Designing a minibinder against a YaeF/YiiX amidase

A surface made largely of loops poses an awkward chemical problem. Its exposed backbone groups are already satisfied by water, so a binder that covers them must replace those hydrogen bonds while also fitting the nonpolar side chains nearby. The target here, a permuted papain-like amidase (YaeF/YiiX, C92 family) from Liquorilactobacillus satsumensis, presents such a site.

Target sequence: MLKTGDLVFVTATADELAKTIGASTQLNKGKNNLPSYSHVGLIEVTDHGEKFVLHATSKGGCIRETLSGFKKRVAEHCDFYRLSPRYHFDPSTVLRAAYSLLGSPYNFSFAPTAPGFYCADFIYTIFPTGIFSLIPMTFGPNHTVLPFWHDYYQKLAVKIPVAEPGINPNEMLHQVEMFTVFE

The starting binder is a helical miniprotein of 64 residues: MHPIEKKARLLLAAMKREGLSEEAIAQAEEFLAAGEKKLEEGKNKEAFALFSEMWEHYVEEAKK

Structure prediction before any mutation:
């Protein structure tokens, strides 16, 4: 059963950007059969049992939408996770932080220091310091930069932030012990 | 701490880590302080604009 503070992760099978994010942030060679994820959002469950996702989206920036609408849009290619009880945080405080960000623009640079928010940056920001940590960003396997990113950042007119501090959905699942949760 | 302020403090830390001049850091701190004041007043859009100016300042100084 979902509760406020749970996270939803979207698998990297949806489109070119999602596929490339998954390929660029793959953590393990030959270990585990974890899916590669391209997106993450926060779950809210109201006192009346209504379910919402709060997340940063490329089209709408930071939004709140129903879980049912979210699942339809991602064609149910998502998994739900709960942080281990060893991590101490107040779900109400995290949710209030998420609400305060609604309406913020999307951060297409994927650098947490740049204005706006991308999906993992949004989650990193609303959670207490110490749960998630920023790591050197990667843009392909084995310290390479996939061709997609050269074109992407050229169009953005921003340097590819290789090895700059950042975070992504796959790294969040690597850093923090989480359990699969069923709706 | 307001989540937008958290992002601005990450930027300030990056500027210090990169060794930007004391003058550049001081200007960034002025943007940060002004944005914090707007957050205290509940003016989140204005705070975001000030932190965006802080980012633009960083980009220009980092080219030097």
């Amino acid at each position: 059963m979902l509760k406020t503070g749970d996270l939803v992760f979207v698998t990297a099978t949806a489109d070119e950007l999602a596929k490339t994010i998954g390929a660029s942030t793959q953590l393990n060679k030959g270990k585990n059969n974890l899916p590669s994820y391209s997106h993450v959002g926060l779950i809210e469950v109201t006192d009346h049992g209504e379910k919402f996702v709060l997340h940063a989206t490329s089209k709408g920036g930071c939004i709140r939408e129903t879980l049912s609408g979210f699942k339809k849009r991602v064609a149910e290619h998502c998994d739900f996770y709960r942080l281990s009880p060893r991590y101490h945080f107040d779900p109400s405080t995290v949710l209030r932080a998420a609400y305060s960000l609604l309406g913020s623009p999307y951060n297409f640079s994927f650098a947490p220091t740049a204005p706006g928010f991308y999906c993992a940056d949004f989650i990193y920001t609303i959670f207490p310091t110490g749960i998630f940590s920023l790591i050197p960003m990667t843009f392909g396997p084995n310290h390479t930069v996939l061709p997609f990113w050269h074109d992407y950042y050229q169009k953005l007119a921003v340097k590819i932030p290789v090895a700059e501090p950042g975070i992504n959905p796959n790294e969040m699942l690597h850093q923090v012990e989480m359990f699969t949760v069923f709706e | 701490m307001h989540p937008i302020e958290k992002k601005a403090r990450l930027l300030l830390a990056a500027m210090k880590r990169e060794g930007l001049s004391e003058e550049a850091i001081a200007q960034a701190e002025e943007f940060l302080a002004a944005g914090e004041k707007k957050l205290e007043e509940g003016k989140n859009k204005e705070a975001f604009a000030l932190f965006s100016e802080m980012w633009e300042h960083y980009v220009e100084e980092a080219k030097k």

All structures and binding effects described here are computed predictions, not measurements. In the starting model, the binder's first helix lays P3 against target A97 and L101, K6 against target Y124 and T125, and K7 against target F117 and D121. Its third helix brings F48, S52 and W55 to the loop around target P115. Mutations are always in the binder, and each variant is made from, and compared with, the best design so far.

1. A62R, near the end of helix 3, is predicted to strengthen binding. Alanine makes no lasting contact, whereas the long, positively charged arginine reaches target E164 and forms a salt bridge, the likely source of the gain. The mutation is carried forward.

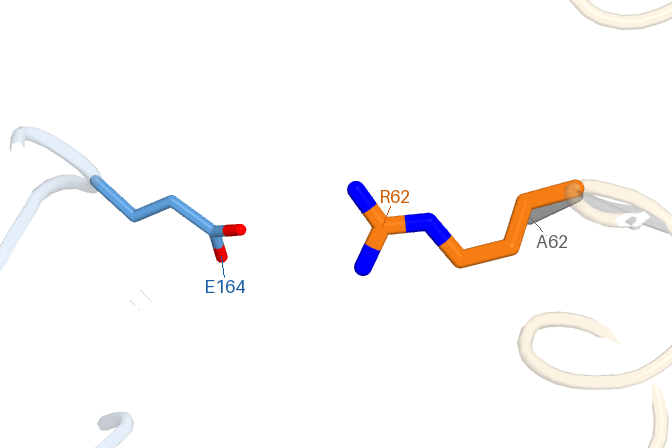
A62R is shown with target E164, with the old side chain in gray, the new one in orange and the target in blue. The close-ups each come from a single predicted structure, whose polar contacts are dashed; only those that persist from model to model count as bonds in the text.

2. A33S, in helix 2, is predicted to be neutral. Neither side chain engages the target, so the added hydroxyl has no partner across the interface. Alanine stays.

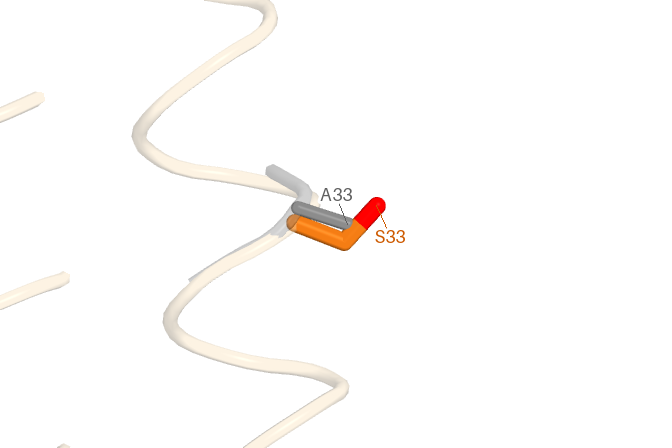
A33S is shown with no target residue close enough to draw.

3. I4V, K7R and L10A, all in helix 1, together score level with the best design so far. The binder shifts, and V4 rests on target P115 and F117, where isoleucine only grazed target L101. R7 keeps the salt bridge to target D121 and the hydrogen bond to the G116 backbone, but loses those to target P112 and A114. A10 gives up leucine's contact with target L134. Elsewhere, binder H2 gains a hydrogen bond to the backbone of target S100, while binder K6 loses those to target Y124 and T125. Gains and losses may cancel, and none of the mutations is kept.

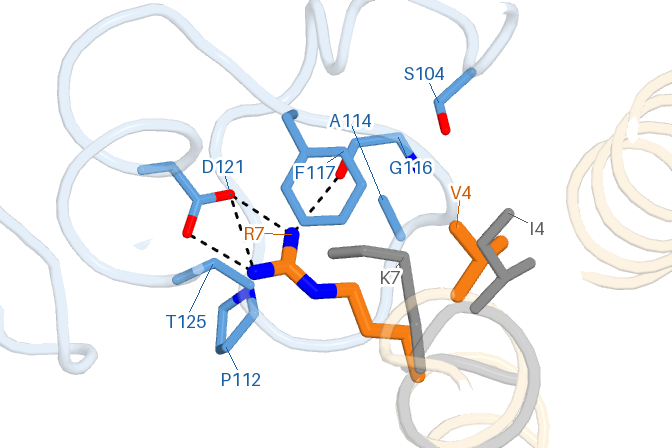
K7R and I4V are shown near target A114, G116, F117 and D121, with the old binder laid onto the new pose.

4. L10R, in helix 1, is expected to reduce affinity sharply. Leucine lies against target L134, and a longer, charged side chain probably suits that nonpolar contact poorly. The variant cannot be placed reliably on the target, so this remains an inference. L10 is retained.

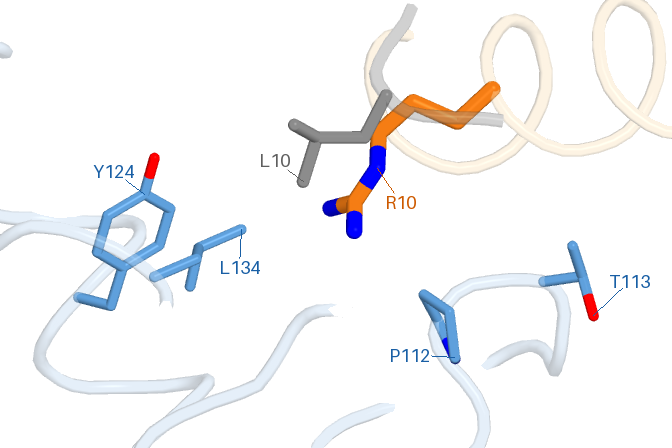
L10R is shown with target P112, T113, Y124 and L134.

5. A14G, also in helix 1, scores far below the best design so far. Alanine only brushes target T113, so that contact hardly explains why the variant has no dependable binding mode. Glycine's flexibility may instead destabilize a helix that carries much of the interface. The variant is dropped.

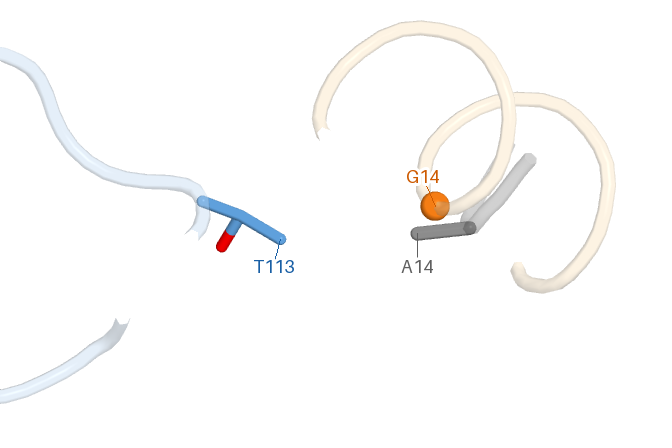
A14G is shown with target T113.

6. I4L, near the start of helix 1, is predicted to be beneficial. Isoleucine scarcely reaches target L101, but leucine settles against both L101 and F117. The two side chains are isomers, so shape is the likely reason: branching one carbon farther from the backbone seems to fit this hydrophobic patch better. L4 joins R62 in the best design so far.

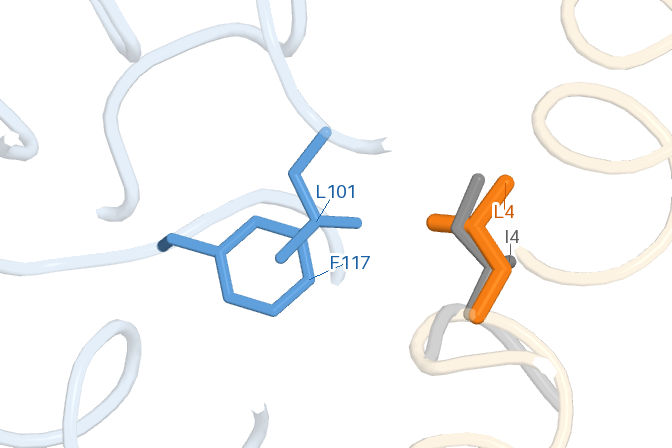
I4L is shown with target L101 and F117.

7. The variant combining K6H and K7V in helix 1 with S52I in helix 3 is predicted to bind far worse. Both lysines donate hydrogen bonds to the target backbone, K7 also pairs with target D121, and S52 sits against target P115. No trustworthy complex emerges after the changes. Valine cannot supply lysine's polar interactions, histidine has less reach, and isoleucine may crowd the proline, but their effects cannot be separated. All three are discarded.

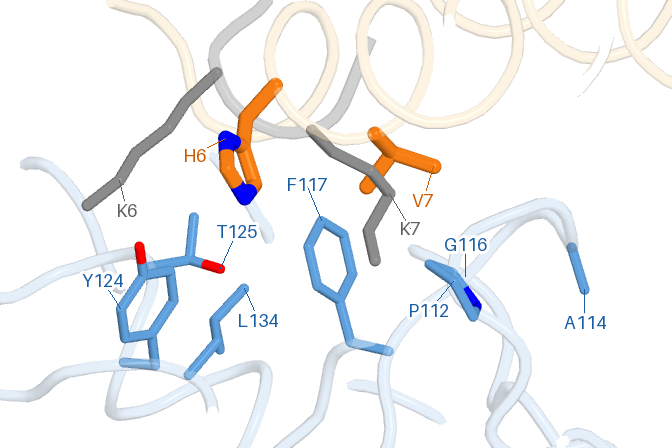
K7V and K6H are shown with target P112, A114, G116, F117, Y124 and T125.

8. F51Y, in helix 3, is expected to leave affinity about unchanged. Neither ring holds a contact with the target, which fits the lack of effect from an extra hydroxyl. This variant is not adopted.

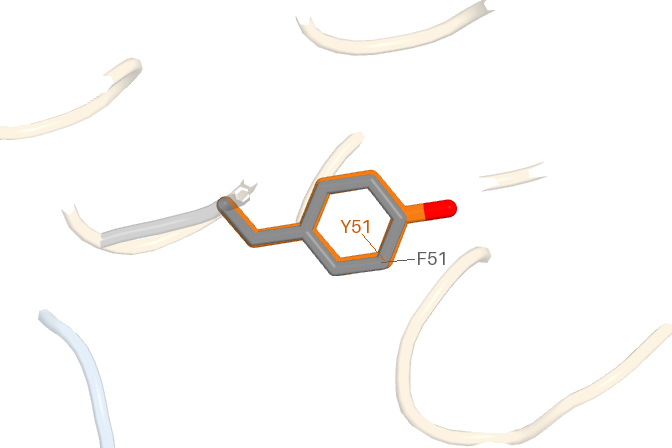
F51Y is shown with no target residue within drawing distance.

9. P3K and L10P in helix 1, made with R62M in helix 3, are predicted to be strongly deleterious. The original P3 touches target A97 and L101, L10 touches target P112 and L134, and R62 pairs with target E164, although it also lies near the like charge of target K159. The variant's placement is too uncertain to read new contacts. A mid-helix proline, a charge on a nonpolar patch and a lost salt bridge could each contribute. None is carried forward.

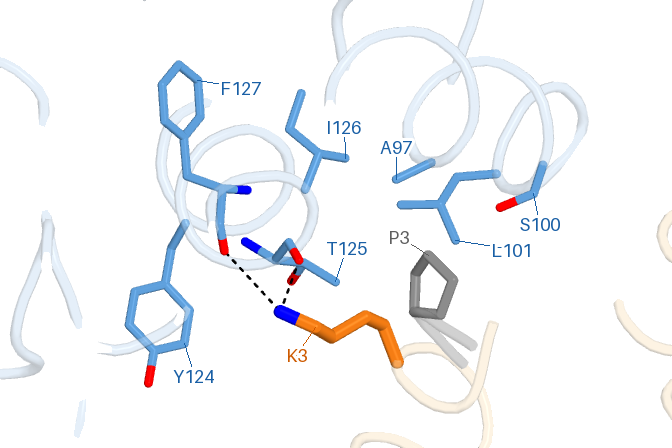
P3K is shown with target A97, S100, L101 and T125.

10. K45E, in helix 3, scores about the same as the best design so far. Neither residue has a steady partner on the target in this pose, which may be why the charge reversal is tolerated. Binder W55 picks up a contact with target T113 without evident benefit, and lysine stays.

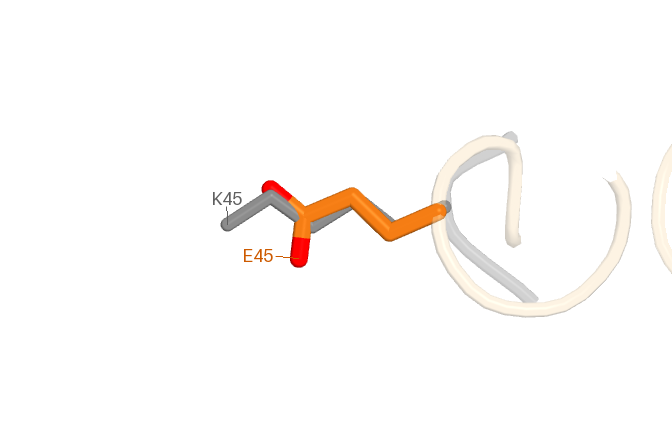
K45E is shown with no target residue near enough to include.

11. F48Y, in helix 3, is predicted to be neutral. Phenylalanine covers target P105, P115 and G116. Tyrosine adds a hydrogen bond to the G116 backbone but loses the P115 contact. A new hydrogen bond must repay the cost of stripping water from both partners, so an even trade is plausible. F48 remains.

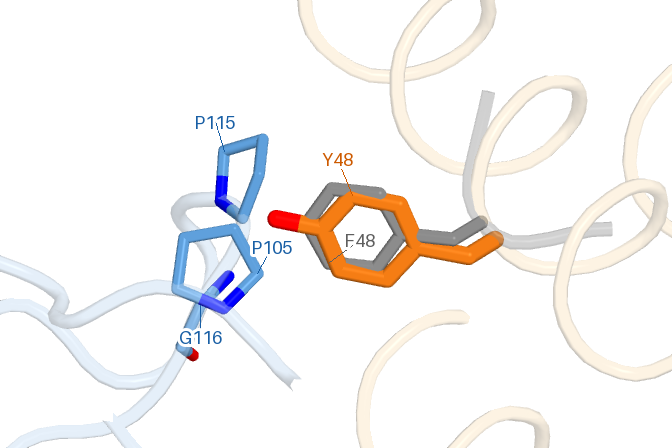
F48Y is shown with target P105, P115 and G116.

12. F48L, at the same position, is predicted to weaken binding. Leucine still meets target P105 but no longer reaches P115 or G116. Together with the tyrosine result, this suggests that a broad aromatic face suits these prolines and glycine better than a smaller, branched side chain does. The mutation is rejected.

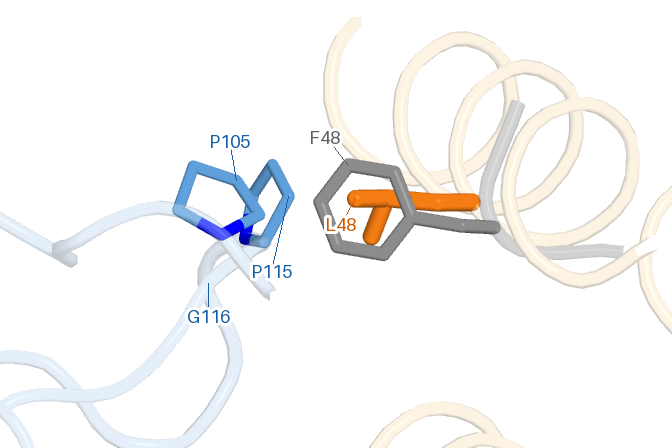
F48L is shown with target P105, P115 and G116.

13. Q27K, in helix 2, is expected to have little effect on affinity. Glutamine makes no persistent contact with the target, and lysine's charge finds no partner there either. Glutamine is kept.

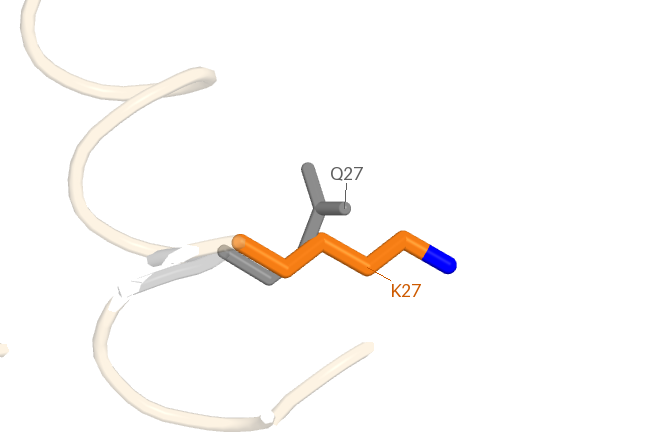
Q27K is shown with no target residue close enough to draw.

14. P3I, at the start of helix 1, is predicted to weaken binding greatly. Proline nestles against target A97 and L101, while the isoleucine variant yields no convincing bound arrangement. Being nonpolar is apparently not enough here: proline's compact ring, or its suitability for the first turn of a helix, may matter. P3 stays.

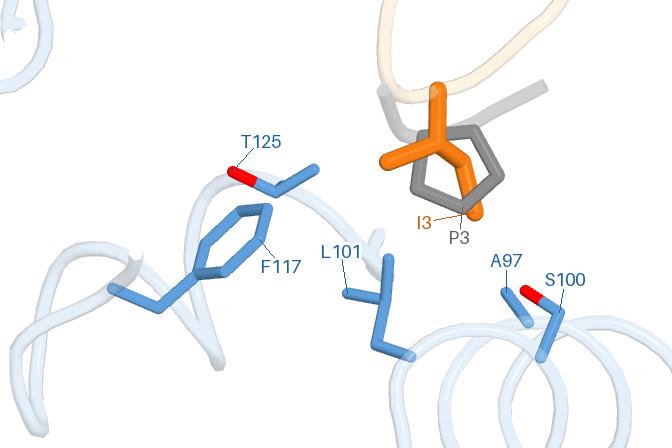
P3I is shown with target A97, S100, L101, F117 and T125.

15. R17F, late in helix 1, scores on a par with the best design so far. Arginine only skims target P165 and phenylalanine makes no lasting contact, so the position appears peripheral. The variant is set aside.

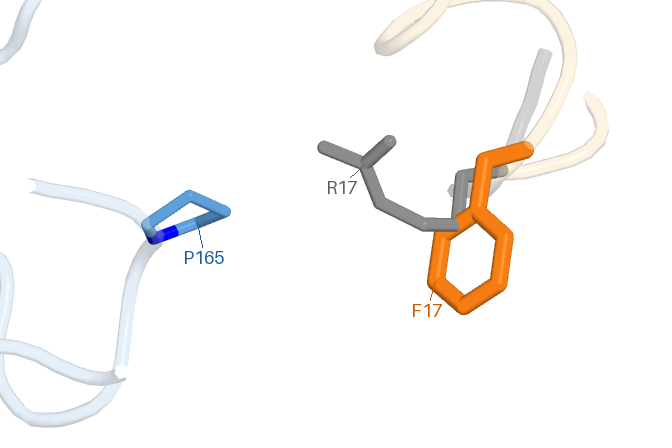
R17F is shown with target P165.

16. L4E, E30S and F51Y, in helices 1, 2 and 3 respectively, are together expected to enhance affinity. Where leucine lay against target L101 and F117, E4 rests on target P115 and F117 and hydrogen-bonds to target S104 and the G116 backbone. Glutamate can do both because it carries a polar tip on a short nonpolar stem. Position 30 still has no steady contact, and Y51 only grazes target P115. The binder also shifts: H2 bonds to the backbone of target S100, P3 trades target A97 for F117 and T125, and K6 loses its bonds to target Y124 and T125. E4 is a plausible contributor, since F51Y alone and a similar shift in variant 3 bring no predicted gain, but no variant isolates it. All three mutations are kept.

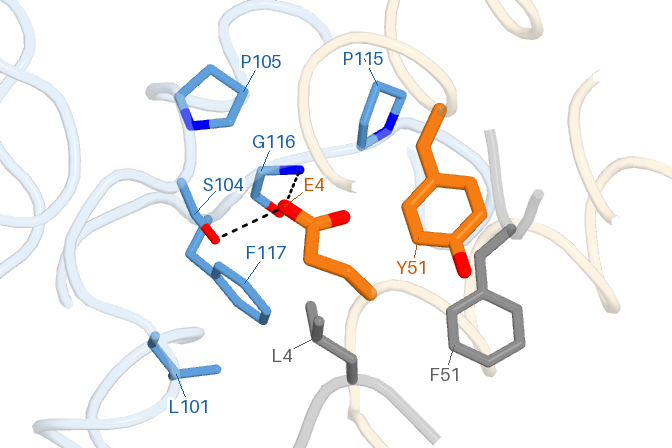
L4E and F51Y are shown with target L101, S104, P115, G116 and F117.

The best design overall differs from the start by I4E, E30S, F51Y and A62R. It is predicted to bind far better than the starting design, and its interface is modelled with confidence.

Final sequence: MHPEEKKARLLLAAMKREGLSEEAIAQAESFLAAGEKKLEEGKNKEAFALYSEMWEHYVEERKK

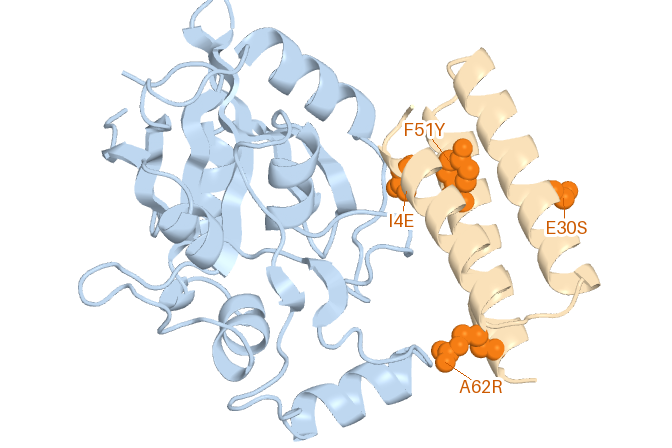
The final complex is shown with the target in pale blue, the binder in pale orange and the side chains that differ from the start as orange spheres.

The predictions favor a binder that holds the target's loops from G103 to F117 with helices 1 and 3. On helix 1, they favor a compact proline at position 3 against target L101, F117 and T125, and a long cationic side chain at position 7 that crosses target F117 to reach D121. At position 4 they favor contact with target F117, made either by leucine or, in the best combination, by a glutamate that also bonds to the loop. Binder H2 and L11 add contacts with target S100 and T113, respectively.

On helix 3, the predictions favor an aromatic ring at position 48, which finally lies on target G103 and S104, while binder W55, never varied, covers target T113 to P115 and V158. They also favor arginine at 62 and leucine at 10, although neither is among the main contacts of the final pose. They disfavor isoleucine at 3, arginine at 10, glycine at 14 and leucine at 48, as well as the combinations that remove the charge at 7 or put proline in the middle of helix 1. Single mutations that stay out of reach of the target bring no predicted gain.